The target was the uncharacterized protein MJ0944 from Methanocaldococcus jannaschii.

Target sequence: MLIGILSKKYVKEILELLNEKGELHFSQIHKEIPTHMSSLNRTLNELVKLGLISKRKEDNKQALPKTYYKLTPLGKKALLLYEVEKIIENSKNNQNIIIQIINGKNHNIINAKIVNIHNK

Starting nanobody sequence, numbered sequentially along the chain: QLQLVESGGGLVQPGGSLRLSCEASGFDSDYSTDGWYRQAPGKQRELVAYITYDGDIKYADSVKGRFTISRDNAKNTVYLQMNSLRPEDTAIYYCAKRAYSYDYPDRVYWGKGTPVTVSS

Modelled complex:
């Protein structure tokens, strides 16, 4: 379940890092994510398996390859769930929320509106 | 200090077998991409095999089906099982490690090499 993986420790930070920086290799990610390397590797592999990030190996015939990671289109869309969560958590109890997601080519747009409805 | 030490080389008859070992010391990570390279007299150093930190394995076409790379993370040791050896496998064999750690540079470390001679 996508929400389950997105709630795991450091997943948000990893996805946001790749969204901001683009393609990074393992050591670059580890510099920004304060976790043990085994935990990072396990998390990255899970994100690859679920299609939220992709990995590629550098084609280098004379040296051991670096492995690079980048956010996939699905991973970029998954970041919208963090934005929706923030909107819901910040709303007041008696406010209605209207969320509009406009999915154009090469980007996702989310709009949220809090509408007060007065009931007696 | 960071160090790689190869062992297991020597003189062997064609069709014979050798097992090379590469023991790493000074590295504080179990996560690395490890490999074996070889250099015959008058030739460029060439990849023999590698195993990535997440378990992907590659062999040079010339050794597929005859050589097997493996890794024992508990012993910080990488192995190359070489079977059905041929005179053209004669070379100095080097182990290489790209270790992923916060505490040292993201680069390839090389051993001193262990000679392998396949001859009658």
């Amino acid at each position: 379940m996508l929400i389950g993986i997105l709630s795991k420790k450091y997943v948000k930070e990893i996805l946001e890092l790749l969204n901001e920086k683009g393609e990074l290799h393992f050591s670059q990610i580890h510099k920004e994510i304060p976790t043990h390397m085994s935990s990072l590797n396990r998390t990255l592999n899970e994100l690859v398996k679920l299609g939220l990030i992709s990995k590629r190996k550098e084609d280098n015939k004379q040296a051991l390859p670096k492995t690079y990671y980048k956010l996939t289109p699905l991973g970029k869309k998954a970041l919208l769930l963090y934005e929706v969560e923030k909107i819901i958590e910040n709303s007041k109890n008696n406010q209605n929320i209207i969320i509009q997601i406009i999915n154009g080519k090469n980007h996702n747009i989310i709009n949220a509106k809090i509408v007060n409805i007065h009931n007696k | 200090q960071l160090q790689l030490v190869e062992s297991g080389g020597g003189l062997v008859q064609p069709g014979g077998s050798l097992r090379l070992s590469c023991e790493a010391s000074g590295f504080d990570s179990d996560y690395s991409t490890d490999g074996w390279y070889r250099q015959a007299p008058g030739k460029q150093r060439e990849l023999v095999a590698y195993i990535t930190y997440d378990g992907d394995i590659k062999y040079a076409d010339s050794v597929k089906g005859r050589f097997t790379i493996s890794r024992d993370n508990a012993k910080n040791t990488v192995y190359l099982q070489m079977n059905s050896l041929r005179p053209e496998d004669t070379a100095i064999y080097y182990c290489a490690k790209r270790a992923y750690s916060y505490d040292y540079p993201d680069r390839v470390y090389w051993g001193k090499g262990t000679p392998v001679t396949v001859s009658s």

All structures and effects on binding described here were computed, not measured.

Y31F, in the binder's CDR1, was expected to enhance affinity. The tyrosine had rested against target S38 and N41, and phenylalanine kept both contacts while adding target F26 and M37. Removing the hydroxyl probably let the ring settle against these nonpolar side chains. Binder D106 also gained a salt bridge to target K66. This variant became the parent.

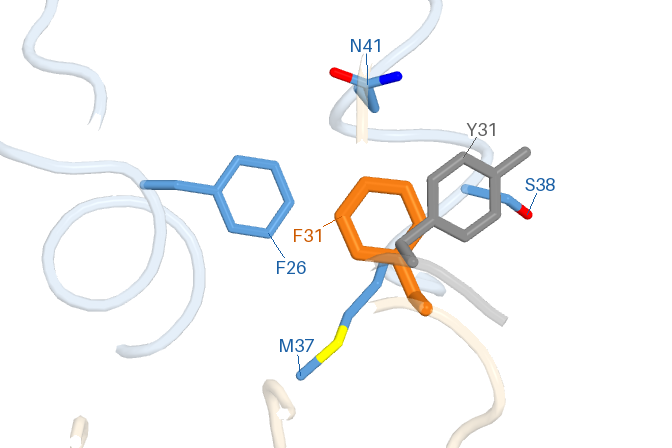
Y31F beside target F26, M37, S38 and N41, with the old side chain in gray, the new one in orange and target residues in blue. These views use one predicted model apiece and draw its polar contacts as dashes; a bond that most other predictions lack is treated as absent in the text.

Combining G35K in CDR1 with Y53I in CDR2 was expected to reduce affinity sharply. Binder G35 had grazed target L64, while Y53 had lain against target F26, N41 and T67 and hydrogen-bonded to Y69. The variant could not be placed reliably. Crowding by lysine and loss of the tyrosine's ring and hydroxyl were both plausible causes.

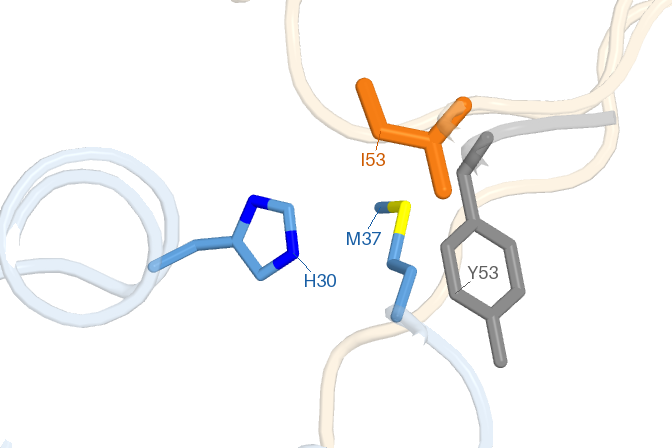
Y53I with target H30 and M37, the parent overlaid on the new pose.

Y104D, in CDR3, left predicted affinity essentially unchanged and was not retained. Neither side chain held a stable contact with the target. Elsewhere, the binder gained contacts with target Q62 and P65 and lost some with L64 and H25, shifts that may have offset one another.

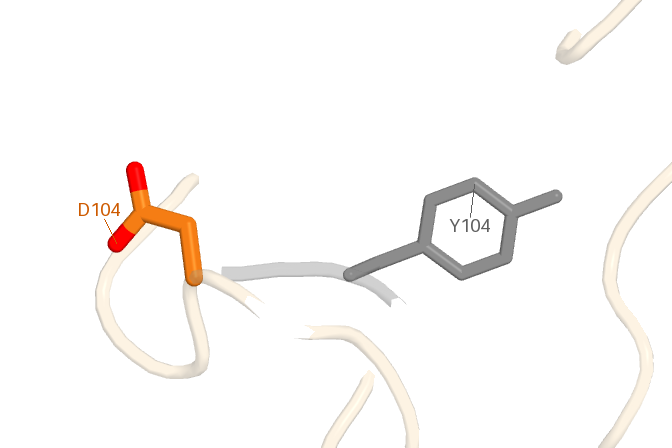
Y104D, the parent overlaid on the new pose, with no target residue near enough to draw.

When the reversion F31Y was paired with Y102E in CDR3, a reduction in affinity was expected. No dependable model of the complex emerged. Because binder Y102 had lacked a stable target contact in the parent, the restored hydroxyl at position 31 was the likelier cause.

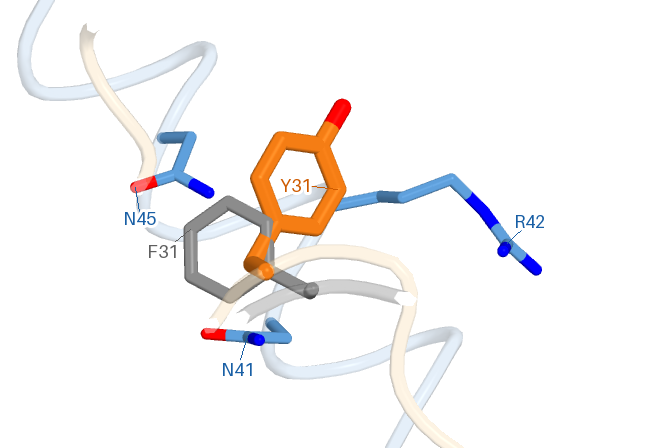
F31Y with target N41, R42 and N45, the parent overlaid on the new pose.

Y102E alone was expected to have little effect on affinity, further implicating F31Y in the preceding loss. The glutamate lay against target S27 and K31, and binder R98 gained a salt bridge to target E58, but binder D56 lost its bridge to target K57. These and other exchanges apparently balanced out, and the parent was kept.

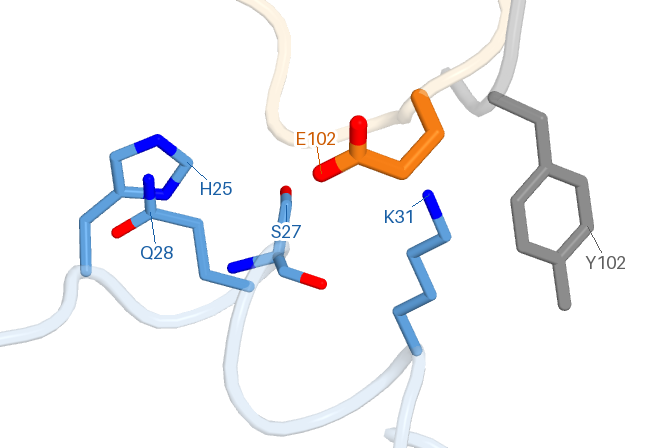
Y102E with target H25, S27, Q28 and K31, the parent overlaid on the new pose.

Together, K58Q in CDR2 and D106V in CDR3 were expected to enhance affinity. Binder Q58 brushed target K57, whereas the lysine it replaced had made no lasting contact. Binder D106 had touched target H25 and formed a salt bridge with K66, while valine only grazed target S27. The contacts did not explain the gain. Both mutations entered the parent.

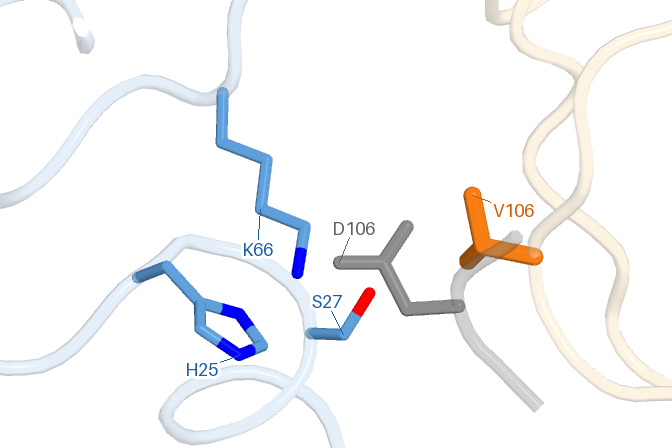
D106V with target H25, S27 and K66.

The CDR3 pair Y102G and V106D was expected to reduce affinity, though with some doubt. In the new parent, Y102 lay against target H30 and M37 and hydrogen-bonded to the M37 backbone; glycine only skimmed target H30 and K31. Aspartate recovered the salt bridge to target K66, while binder Y100 lost contact with target M37. Either mutation could have contributed, and neither was kept.

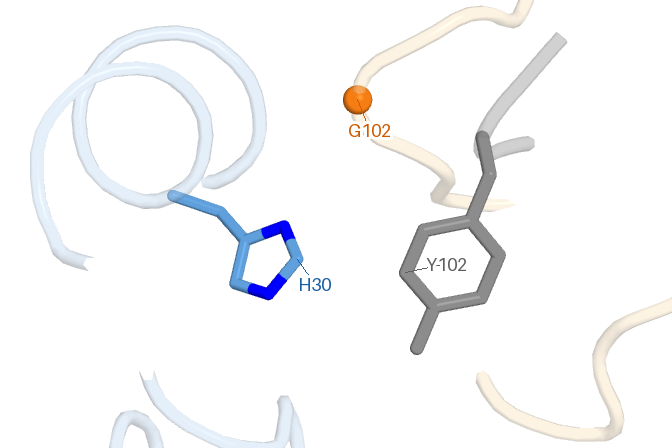
Y102G with target H30, the parent overlaid on the new pose.

For F31Y with T33V, both in CDR1, a large reduction in affinity was expected. Valine kept the threonine's contact with target L64 and added P65, but binder residue 31 lost target F26 and M37, and binder Y53 lost target F26 and N41. Poorer aromatic packing probably mattered, although the effect of T33V was not isolated.

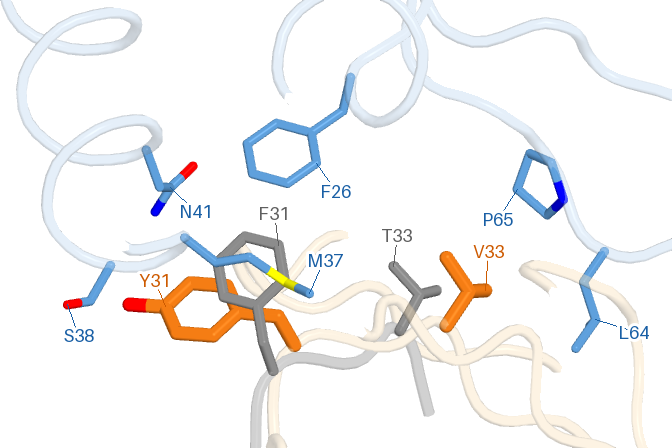
F31Y and T33V with target F26, M37, S38, N41, L64 and P65.

D34S in CDR1, combined with Y102S, was expected to reduce affinity. Binder residue 34 made only marginal contact with target L64 in either form. Serine at 102 gave up the tyrosine's contacts with target H30 and M37 and just reached S27, and binder Y100 again lost target M37. Thinner coverage of this helical surface may have been responsible, but the two mutations were not tested separately.

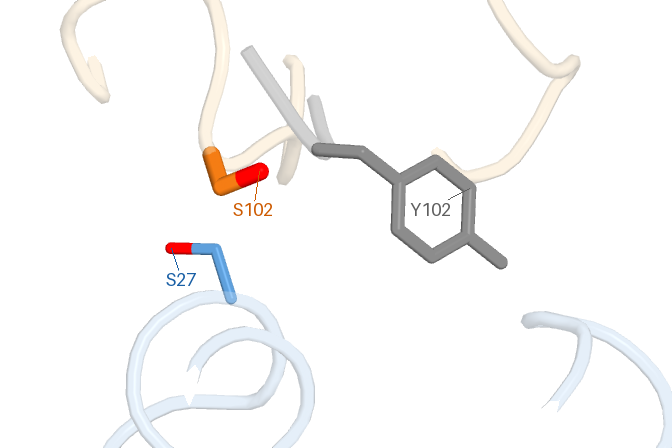
Y102S with target S27, the parent overlaid on the new pose.

On its own, V106D was expected to reduce affinity. Aspartate replaced a glancing contact with target S27 by a salt bridge to K66, yet binder F31 and Y100 both lost target F26, and Y100 also lost M37. This isolated the preference for valine over aspartate and suggested that the salt bridge came at the expense of more valuable packing nearby.

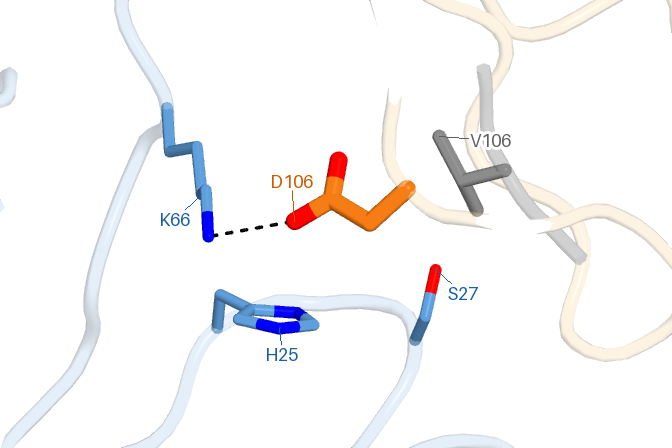
V106D with target H25, S27 and K66.

Introducing Y104D and V106D together was also expected to reduce affinity. Binder residue 104 still had no stable partner. D106 hydrogen-bonded to target H25 and S27 and touched K66, while binder Y102 lost target H30. The added polar contacts apparently did not compensate for replacing valine.

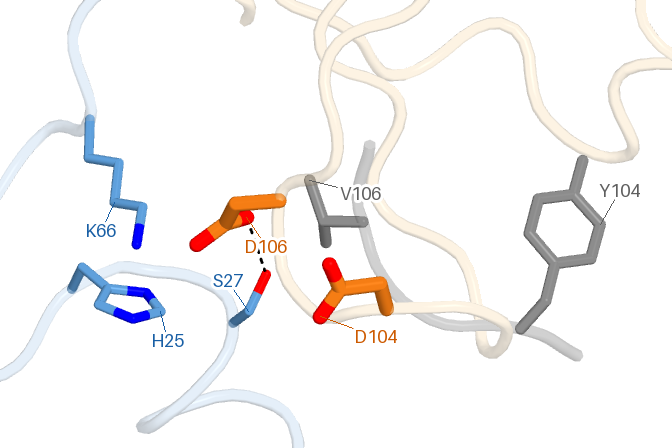
V106D and Y104D with target H25, S27 and K66.

Pairing F31Y with K97I in CDR3 was expected to reduce affinity markedly. In the parent, F31 had lain against target F26, M37, S38 and N41, whereas binder K97 had only brushed target L64. The variant's position on the target was too uncertain to assign new contacts. The loss agreed with the earlier variants that restored tyrosine at 31, although K97I may also have contributed. The parent was unchanged.

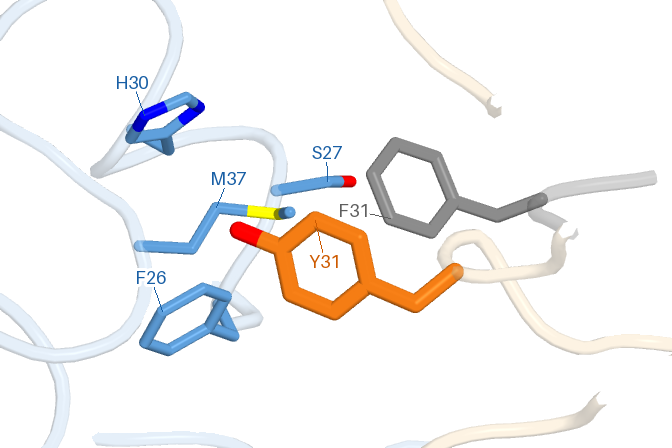
F31Y with target F26, S27, H30 and M37, the parent overlaid on the new pose.

The variant carrying Q58K and Y104D was expected to have enhanced affinity. Restoring lysine removed a faint contact with target K57, and binder D104 just reached target H25 and S27, where the tyrosine had held no stable contact. Such light contacts offered no clear explanation, and neither mutation could be credited alone. The variant became the parent, retaining F31 and V106.

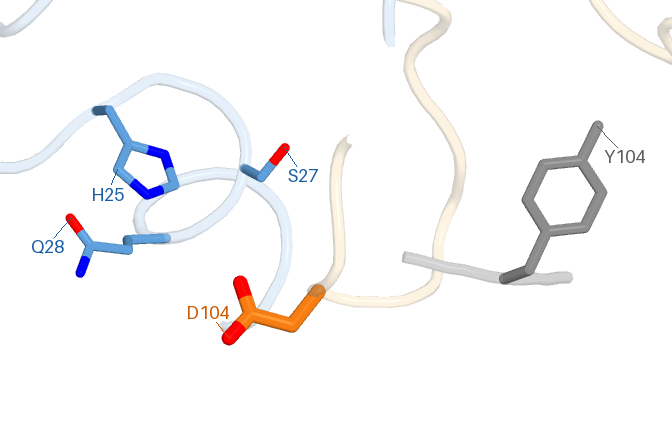
Y104D with target H25, S27 and Q28, the previous parent overlaid on the new pose.

As a single mutation, F31Y was expected to reduce affinity greatly. Of the phenylalanine's contacts with target F26, M37, S38 and N41, tyrosine kept only S38. New hydrogen bonds from binder Y100 to the backbone of target P65 and from binder D104 to target H25 evidently did not make up the difference. The two side chains differ only by a hydroxyl, so this polar group probably kept the ring from seating against the nonpolar patch. Phenylalanine was retained.

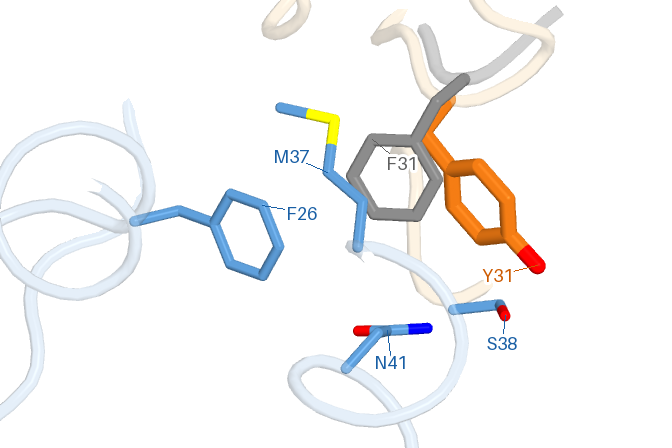
F31Y with target F26, M37, S38 and N41.

For T52Q, in CDR2, reduced affinity was expected. Glutamine preserved the threonine's contact with target K57 and added a hydrogen bond to target T67, but the neighboring binder Y53 lost its own contact with T67. Binder D103 also gained contacts with target H25, S27 and Q28. The longer side chain may have displaced Y53, although the contacts, mostly gains, did not clearly account for the result. The mutation was not kept.

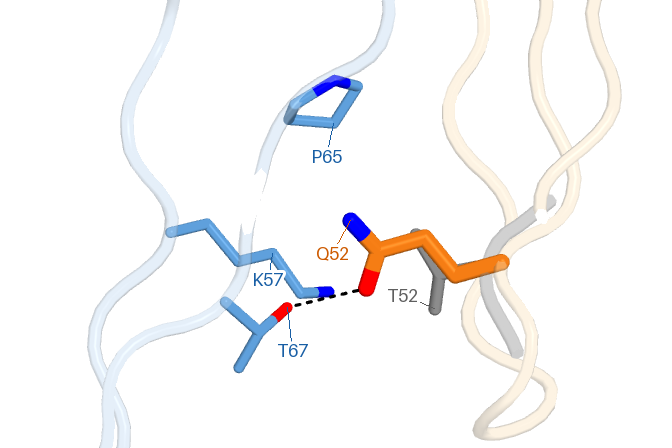
T52Q with target K57, P65 and T67.

F31L together with Y50L in CDR2 was expected to reduce affinity severely. Binder F31 had covered target F26, M37, S38 and N41, and binder Y50 had rested on target K57 and P65. No reliable arrangement of the complex was found with the two leucines. Leucine is nonpolar but lacks a broad, flat ring, so it may have fitted either site poorly; the two effects could not be separated.

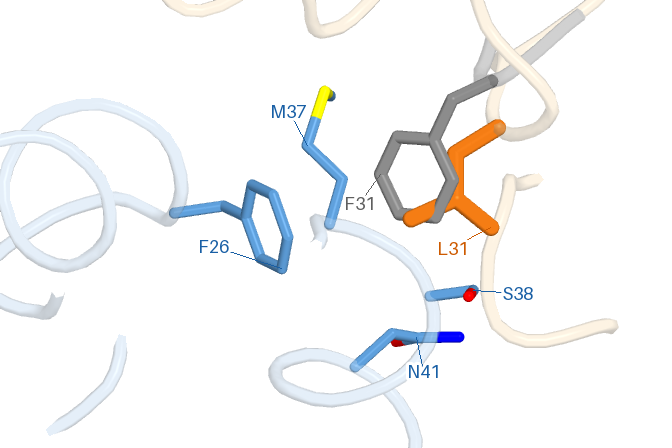
F31L with target F26, M37, S38 and N41.

The best design overall was the parent produced by Q58K and Y104D. Because position 58 had returned to lysine, it differed from the starting nanobody by Y31F, Y104D and D106V. Its predicted affinity was far higher than that of the start, and its interface was modelled with moderate confidence.

Final nanobody sequence: QLQLVESGGGLVQPGGSLRLSCEASGFDSDFSTDGWYRQAPGKQRELVAYITYDGDIKYADSVKGRFTISRDNAKNTVYLQMNSLRPEDTAIYYCAKRAYSYDDPVRVYWGKGTPVTVSS

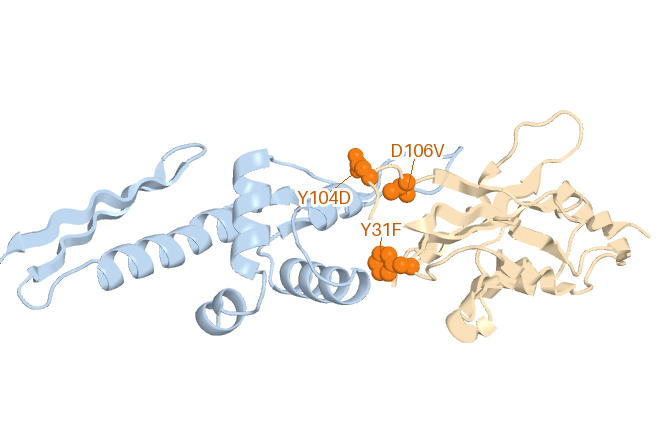
The final complex, with the target in pale blue, the binder in pale orange and the side chains that differ from the start as orange spheres.

The predictions favored aromatic side chains against the target's helical surface. The clearest case was phenylalanine at binder position 31, facing target F26, M37, S38 and N41. Binder Y53 and Y100 also lay against target F26, and Y53 hydrogen-bonded to target Y69. Binder Y102 reached target H30, although glutamate was tolerated there in an earlier parent. Valine was preferred to aspartate at binder position 106 despite making little contact, while aspartate at 104 showed no benefit when tested alone.

Two other regions completed the modelled interface, although most of their positions were not tested individually. Binder T33, Y37, A96 and R98 surrounded the target's loop residue L64, with Y37 and R98 hydrogen-bonding to its backbone. Along the target's strands, the acidic binder residues D54 and D56 paired with target K55 and K57, and binder Y50 and T52 rested against K57.

The predictions argued against tyrosine at binder position 31, glutamine at 52 and aspartate at 106, each of which was unfavorable alone. G35K with Y53I, and F31L with Y50L, were strongly disfavored as pairs, and variants with serine or, less certainly, glycine at 102 also fared poorly alongside a second mutation. In general, the predictions favored preserving aromatic packing around target F26 and M37 over adding a salt bridge or hydrogen bond at its expense.